Target, a DUF86 domain-containing protein from Actinomycetes: MPGPCMRREFLILSELRDAAIAARDLVGDLSAPDINADPMRRAALLWQFTVLGEAANQIPDGIRDANPQIPWRAASRMRNRIVHGYWDIDVETLVATAADDLPAMIAELEALIGQFT

Starting binder, a nanobody (VHH): QVQLVESGGGLVQAGGSLRLSCAASGFTFSINKMRWYRQAPGKEREWVAAISSDGGKTYYADSVKGRFTISRDNAKNTVYLQMNSLKPEDTAVYYCNVLVKLRPFVRERYWGQGTQVTVSA

Predicted structure:
């Protein structure tokens, strides 16, 4: 039976999925130089990866262990690099991640979220 | 061990041409985008060109569009930069570069040692 914990987990998973969708859409077919030349888009992309990684960190171990195909820890570590990486931020890695990795992650998140409905 | 070895640099007069090569090893070349950068004396390293893993998409900095052509040969694990209509401002050390995907969200960047291109007036 779902309880308050299951509703909270559904909300965190939904936030994670929505941040991943936003990051994917901010990049689209753009290159890292295109992103760097657009400061507002760059800032929005950094924010969405921060939200994505923080939400991934809040998912309980039980859900993360049952769904190892979702890169929970790598997403959290990428957020840590953004927050703590005052030396530089590797926008090319973010663009490549959004273009190449987020579509599959979104699909996995949507399947997992569907189990809560 | 990832290795990138550039070659083909040299001294050339303005208006001339050079073809750079970058031989790659230690990673799966055919699934990785490849890039050229350059660094002129006293300046920051700047991006020049990029090519998709299958060679189907190419990208260029505005300063080199129409003069430089990036290409790749996945059978030889080699990326090329054909540089035509060279100008003195193209004088730089040219580096090839790869951002190797290890797994989702995890990539590592590698640089070659560079090859010098000098364009005399």
């Amino acid at each position: 039976m779902p309880g308050p914990c299951m509703r909270r987990e559904f909300l965190i998973l939904s936030e994670l999925r929505d941040a991943a969708i936003a990051a994917r859409d901010l990049v689209g077919d753009l290159s890292a130089p295109d992103i760097n030349a657009d400061p507002m888009r760059r800032a929005a992309l950094l924010w969405q990866f921060t939200v994505l990684g923080e939400a991934a960190n809040q998912i309980p171990d039980g859900i993360r262990d049952a769904n190892p195909q979702i890169p929970w820890r790598a997403a959290s570590r990428m957020r840590n690099r953004i927050v703590h990486g005052y030396w530089d931020i590797d926008v090319e890695t973010l663009v490549a991640t959004a273009a190449d990795d987020l579509p599959a992650m979104i699909a996995e998140l949507e399947a997992l979220i569907g189990q809560f409905t | 061990q990832v290795q990138l070895v550039e070659s083909g640099g040299g001294l050339v007069q303005a208006g001339g041409s050079l073809r750079l090569s970058c031989a790659a090893s230690g990673f799966t070349f055919s699934i990785n985008k490849m890039r050229w950068y350059r660094q002129a004396p006293g300046k920051e390293r700047e991006w020049v060109a990029a090519i998709s893993s299958d060679g189907g998409k190419t990208y260029y900095a505005d300063s080199v569009k129409g003069r430089f052509t990036i290409s790749r040969d996945n059978a030889k694990n080699t990326v090329y930069l054909q540089m035509n209509s060279l100008k003195p401002e193209d004088t730089a050390v040219y580096y090839c570069n790869v951002l190797v995907k290890l797994r989702p969200f995890v990539r590592e960047r590698y640089w070659g040692q560079g090859t010098q291109v000098t364009v005399s007036a």

The site is mostly helical. In the starting complex, binder F105 in CDR3 sits in a largely hydrophobic pocket that includes target L52, P71, A74, A75, M78, L102 and M105. Nearby, binder R35, K101, R107 and R109 form salt bridges along an acidic stretch comprising target D90, E92, D100 and D101. Numbering is sequential along each chain. All structures and binding outcomes here come from prediction rather than measurement.

Binding with the first candidate's CDR3 replacements, R107→Y and R109→N, is predicted to improve. Binder Y107 gives up salt bridges to target D100 and D101, but lies against T93, A96 and T97 and hydrogen-bonds to D101 and the A96 backbone. Binder N109 trades salt bridges to target D90 and E92 for a hydrogen bond to D90. A ring with a polar tip may suit this helix better than a flexible charge, although neither replacement is tested alone. The candidate becomes the parent sequence.

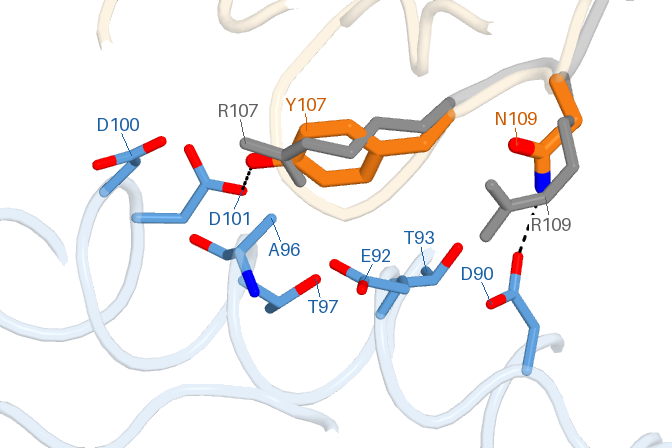
R107→Y and R109→N, with old side chains in gray, new ones in orange, and target residues including D90, A96 and D101 in blue. Each close-up shows one of several predicted models, with close polar atoms joined by dashes; the discussion ignores those that don't recur across predictions.

When L99→T and Y107→L are present, the binder's hold is expected to loosen sharply. In the parent sequence, CDR3 residue L99 rests against target E92. Threonine shortens that side chain, while leucine at 107 cannot make the tyrosine's hydrogen bonds. Either loss could matter, but the candidate has no reliably modelled placement to inspect.

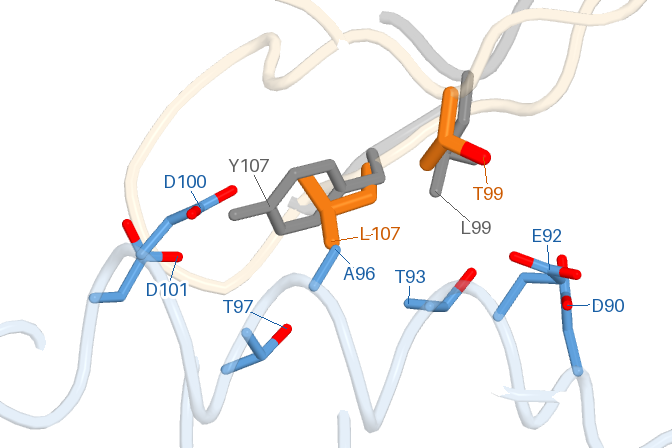
L99→T and Y107→L near target E92, T93, A96 and D101.

Following V100→L and L102→E in CDR3, the binder is predicted to bind more strongly. Neither position touches the target consistently, before or after, so direct contacts do not explain the gain. Elsewhere, binder Y59 in CDR2 now meets target S31 and P33, which may reflect a shift in how the nanobody sits. Both replacements are carried forward.

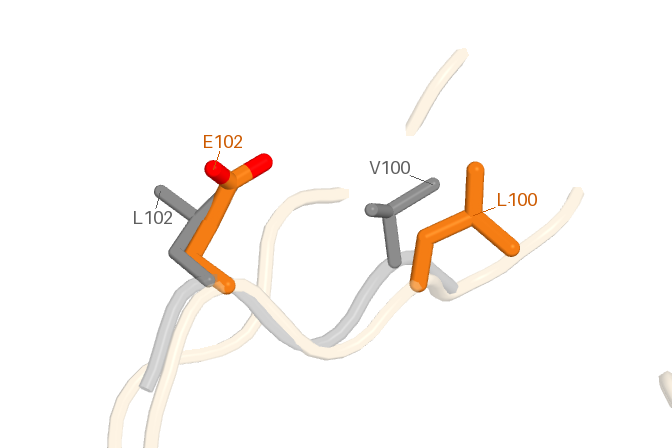
V100→L and L102→E on the binder, with no target residue close enough to draw.

Predicted binding with F105→Y and V106→L worsens. Binder Y105 still touches target P71, D101 and M105 and adds hydrogen bonds to the target backbone, but loses much of the pocket, including L52, A75 and M78. Binder L106 loses the valine's marginal contact with target A74, and binder P104 separates from P71. A plausible reading is that the added hydroxyl keeps the ring from settling among nonpolar side chains.

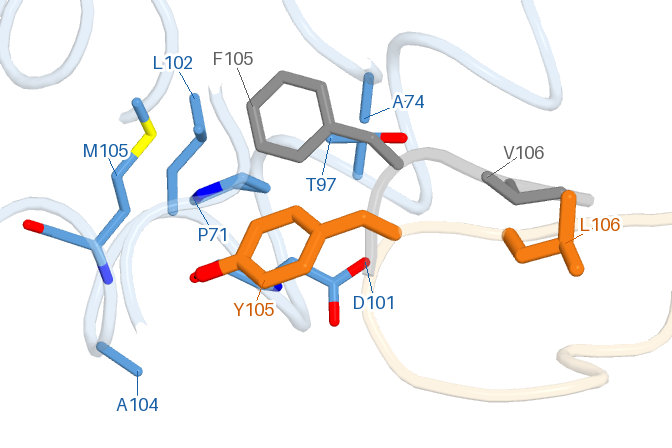
F105→Y and V106→L near target P71, A74, D101 and M105.

With F105→H and Y107→W in place, the modelled hold loosens greatly, and no dependable complex emerges. Histidine offers the pocket a smaller, more polar ring. Tryptophan keeps position 107 aromatic, but is bulkier and lacks the hydroxyl, so both positions may fit less well.

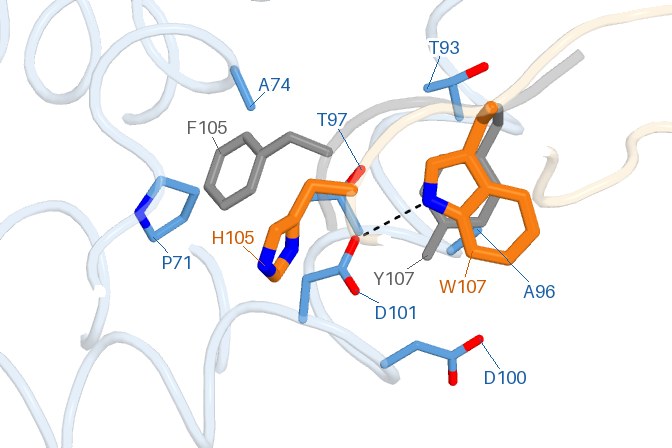
F105→H and Y107→W near target P71, A74, A96 and D101.

After L99→V and F105→N, the candidate is computed to bind far more weakly. Valine has less reach toward target E92, and asparagine substitutes a small amide for the pocket-filling ring. Lost hydrophobic contact is a likely cause, though the bound arrangement is too uncertain to confirm it.

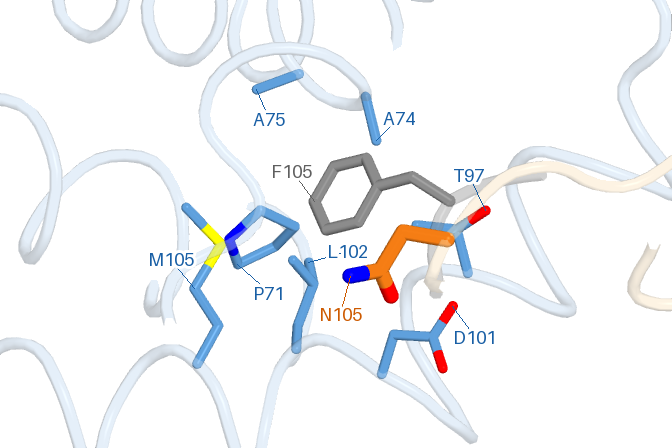
F105→N near target P71, A75, L102 and M105.

Binding with K33→H and N109→H improves in the prediction. In CDR1, binder K33 gives up its salt bridge to target E92, and H33 makes no stable contact. Binder H109 keeps the hydrogen bond to target D90 and also leans on E92, which gains a hydrogen bond from binder framework residue Y37. These contacts may more than repay the lost charge pair. Both histidines join the parent sequence.

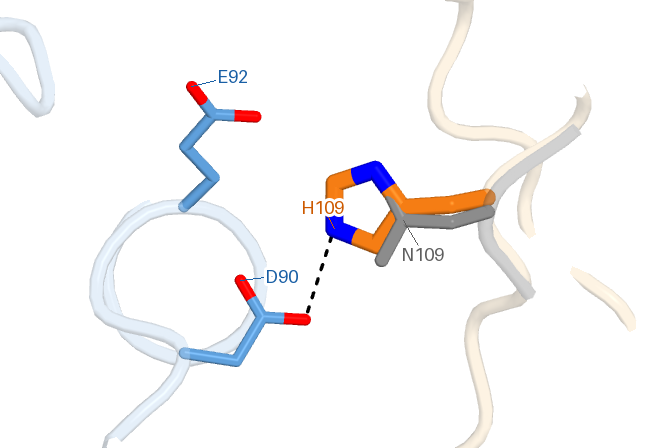
N109→H beside target D90 and E92.

Once L99→Y and F105→M are introduced, the binder's grip is predicted to slacken severely. No trustworthy placement is obtained. Tyrosine may crowd the space beside target E92, while methionine, though hydrophobic, lacks the flat, rigid shape that phenylalanine presents to the pocket.

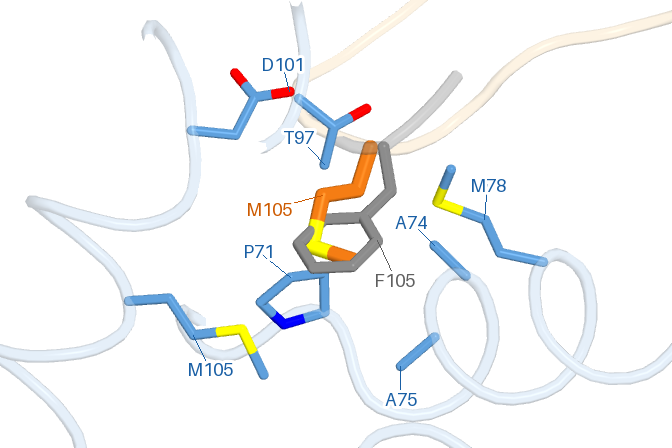
F105→M near target P71, A75, M78 and M105.

Following Y59→R and Y107→L, the binder is expected to bind much more weakly. In the parent sequence, Y59 lies against target S31, P33 and D34 and hydrogen-bonds to S31 and D34. The candidate thus removes tyrosines from two separate patches, which may be why it cannot be positioned with confidence.

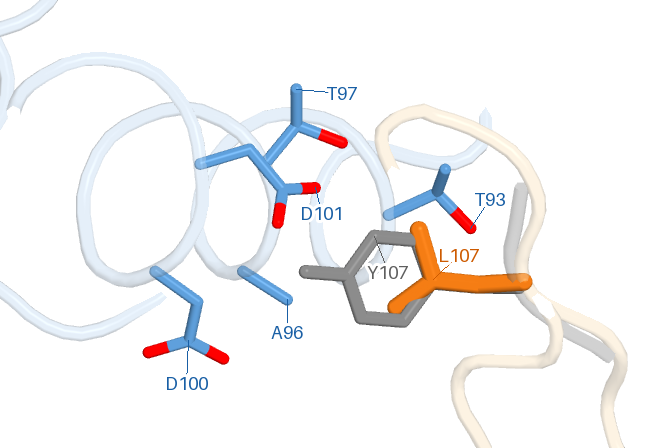
Y107→L beside target T93, A96, T97 and D101.

Computed binding with N97→R and L99→V worsens greatly. At the base of CDR3, binder N97 only grazes target E92, whereas R97 forms a salt bridge to D90. Binder H109 also gains a hydrogen bond to target T93. However, V99 merely brushes target D90, E92 and T93, and binder Y37 loses its bond to E92. The new polar contacts apparently cannot offset a poorer fit around that glutamate.

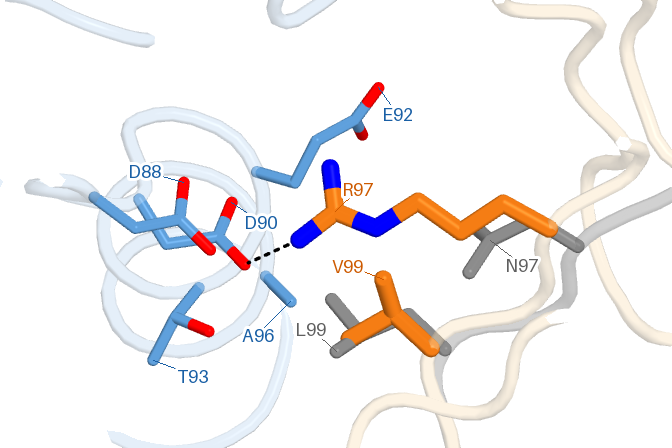
N97→R and L99→V near target D90, E92 and T93.

When the binder carries Y59→K and Y107→L, its predicted hold is far looser. Lysine could in principle pair with target D34, but like arginine it lacks a ring to lay against P33. No reliable complex is available, and because Y107→L accompanies both basic replacements, their own cost remains unknown.

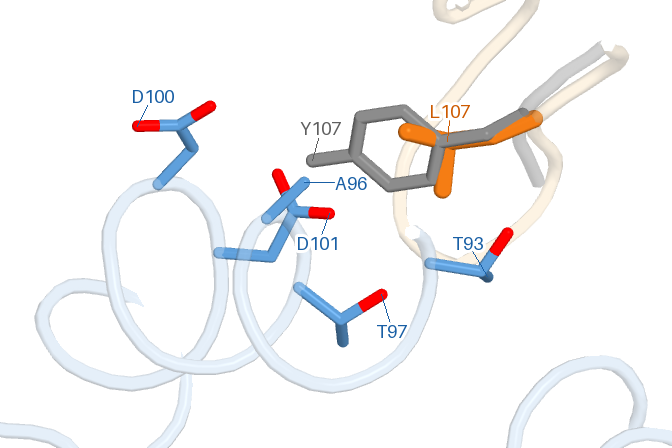
Y107→L with target A96, T97, D100 and D101.

Following L99→V and K101→R, the candidate binds more weakly in the model. Binder R101 preserves the lysine's salt bridge to target D101. V99 again makes only glancing contact with target E92 and T93, and the bond from binder Y37 to E92 again disappears. The recurrence suggests that valine is too short here, although it is never tested alone.

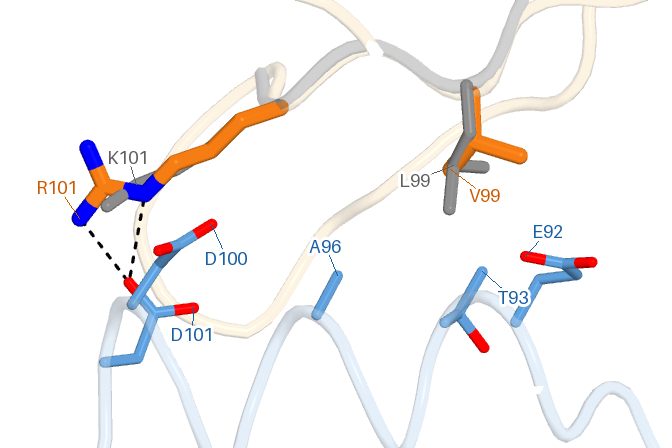
L99→V and K101→R near target E92, T93 and D101.

Binding with F105→H and Y107→V is predicted to deteriorate steeply, leaving the binder's placement unresolved. Histidine again brings polarity to the pocket, and valine probably cannot cover target T93, A96 and T97 as tyrosine does.

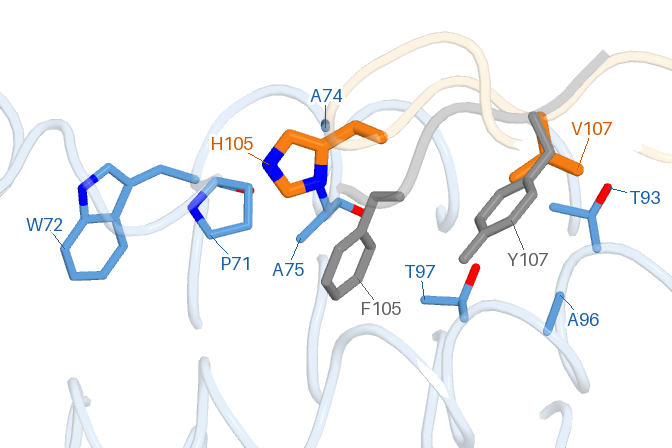
F105→H and Y107→V, laid onto the parent sequence's pose, near target P71, A75, A96 and T97.

With Y59→F and P104→I present, the computed hold loosens. Binder I104 touches target P71 and D101, as the proline does. Binder F59 stays against target S31 and P33, but loses the hydrogen bonds and all contact with D34, while binder Y37 loses its bond to E92. The missing hydroxyl is a plausible cause, though removing proline may also make CDR3 more flexible.

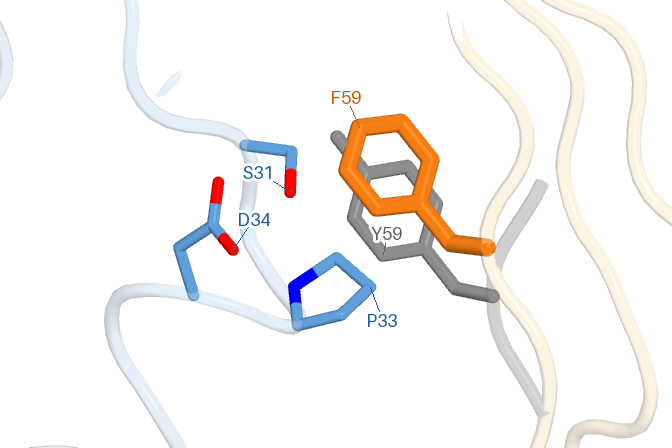
Y59→F beside target S31, P33 and D34.

After F105→L and Y107→A, the binder is predicted to bind far more weakly. Both new side chains are nonpolar, but leucine would fill less of the pocket and alanine would leave much of the helix face uncovered. With no credible bound geometry, this explanation remains an inference.

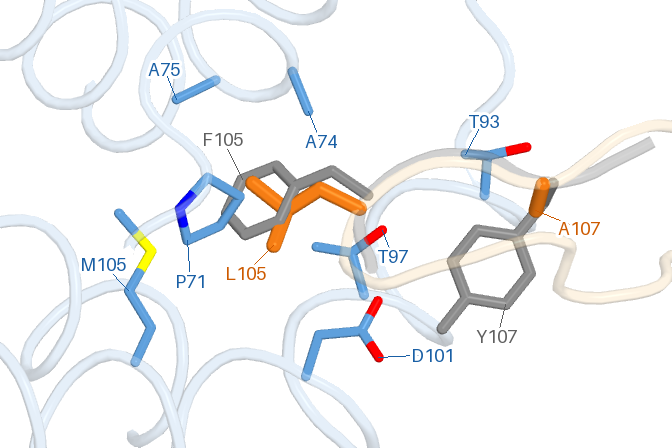
F105→L and Y107→A near target P71, A75, T97 and M105.

Modelled binding with R35→H and Y107→I worsens sharply. In the parent sequence, CDR1 residue R35 lies along target E92 and forms a salt bridge with it. The shorter, mostly neutral histidine is unlikely to do the same, and isoleucine lacks the ring and hydroxyl of Y107. The complex is too uncertain to apportion the loss.

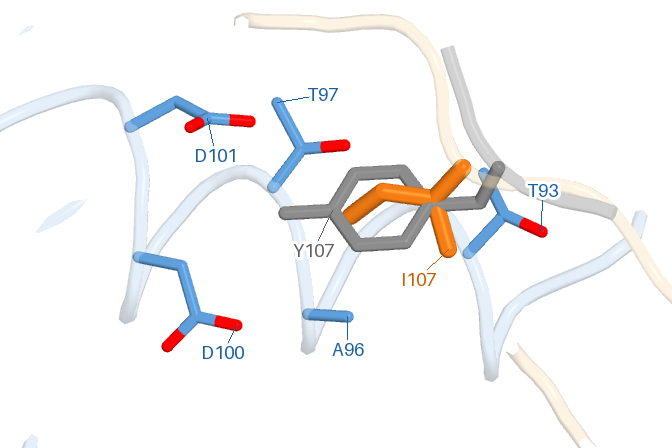
Y107→I beside target T93, A96, T97 and D101.

The best design overall carries K33→H, V100→L, L102→E, R107→Y and R109→H, the last by way of asparagine. Its interface is modelled with confidence, and it is predicted to bind far better than the starting nanobody.

Final sequence: QVQLVESGGGLVQAGGSLRLSCAASGFTFSINHMRWYRQAPGKEREWVAAISSDGGKTYYADSVKGRFTISRDNAKNTVYLQMNSLKPEDTAVYYCNVLLKERPFVYEHYWGQGTQVTVSA

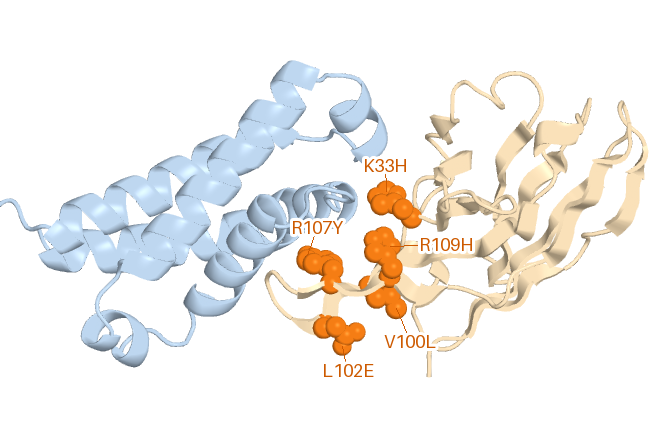
The final complex, with the target in pale blue, the binder in pale orange, and side chains that differ from the start as orange spheres.

Against this target, the predictions favor a binder built around two CDR3 aromatics: phenylalanine at 105 to fill the hydrophobic pocket, and tyrosine at 107 to cover target T93, A96 and T97 while hydrogen-bonding to A96 and D101. They also favor binder Y59, with its hydroxyl, against target S31, P33 and D34, and a positive charge at binder position 101 opposite target D101. Target E92 is best surrounded by the binder's R35 for charge, Y37 for a hydrogen bond, and L99 and H109 for close contact.

Because replacements come in pairs, these preferences are inferred rather than isolated. The predictions disfavor smaller, more polar or more flexible side chains at binder position 105, aliphatic residues or tryptophan at 107, and shorter or bulkier residues at 99. Although the site is acidic, they favor close fit and well-placed hydrogen bonds over simply adding salt bridges.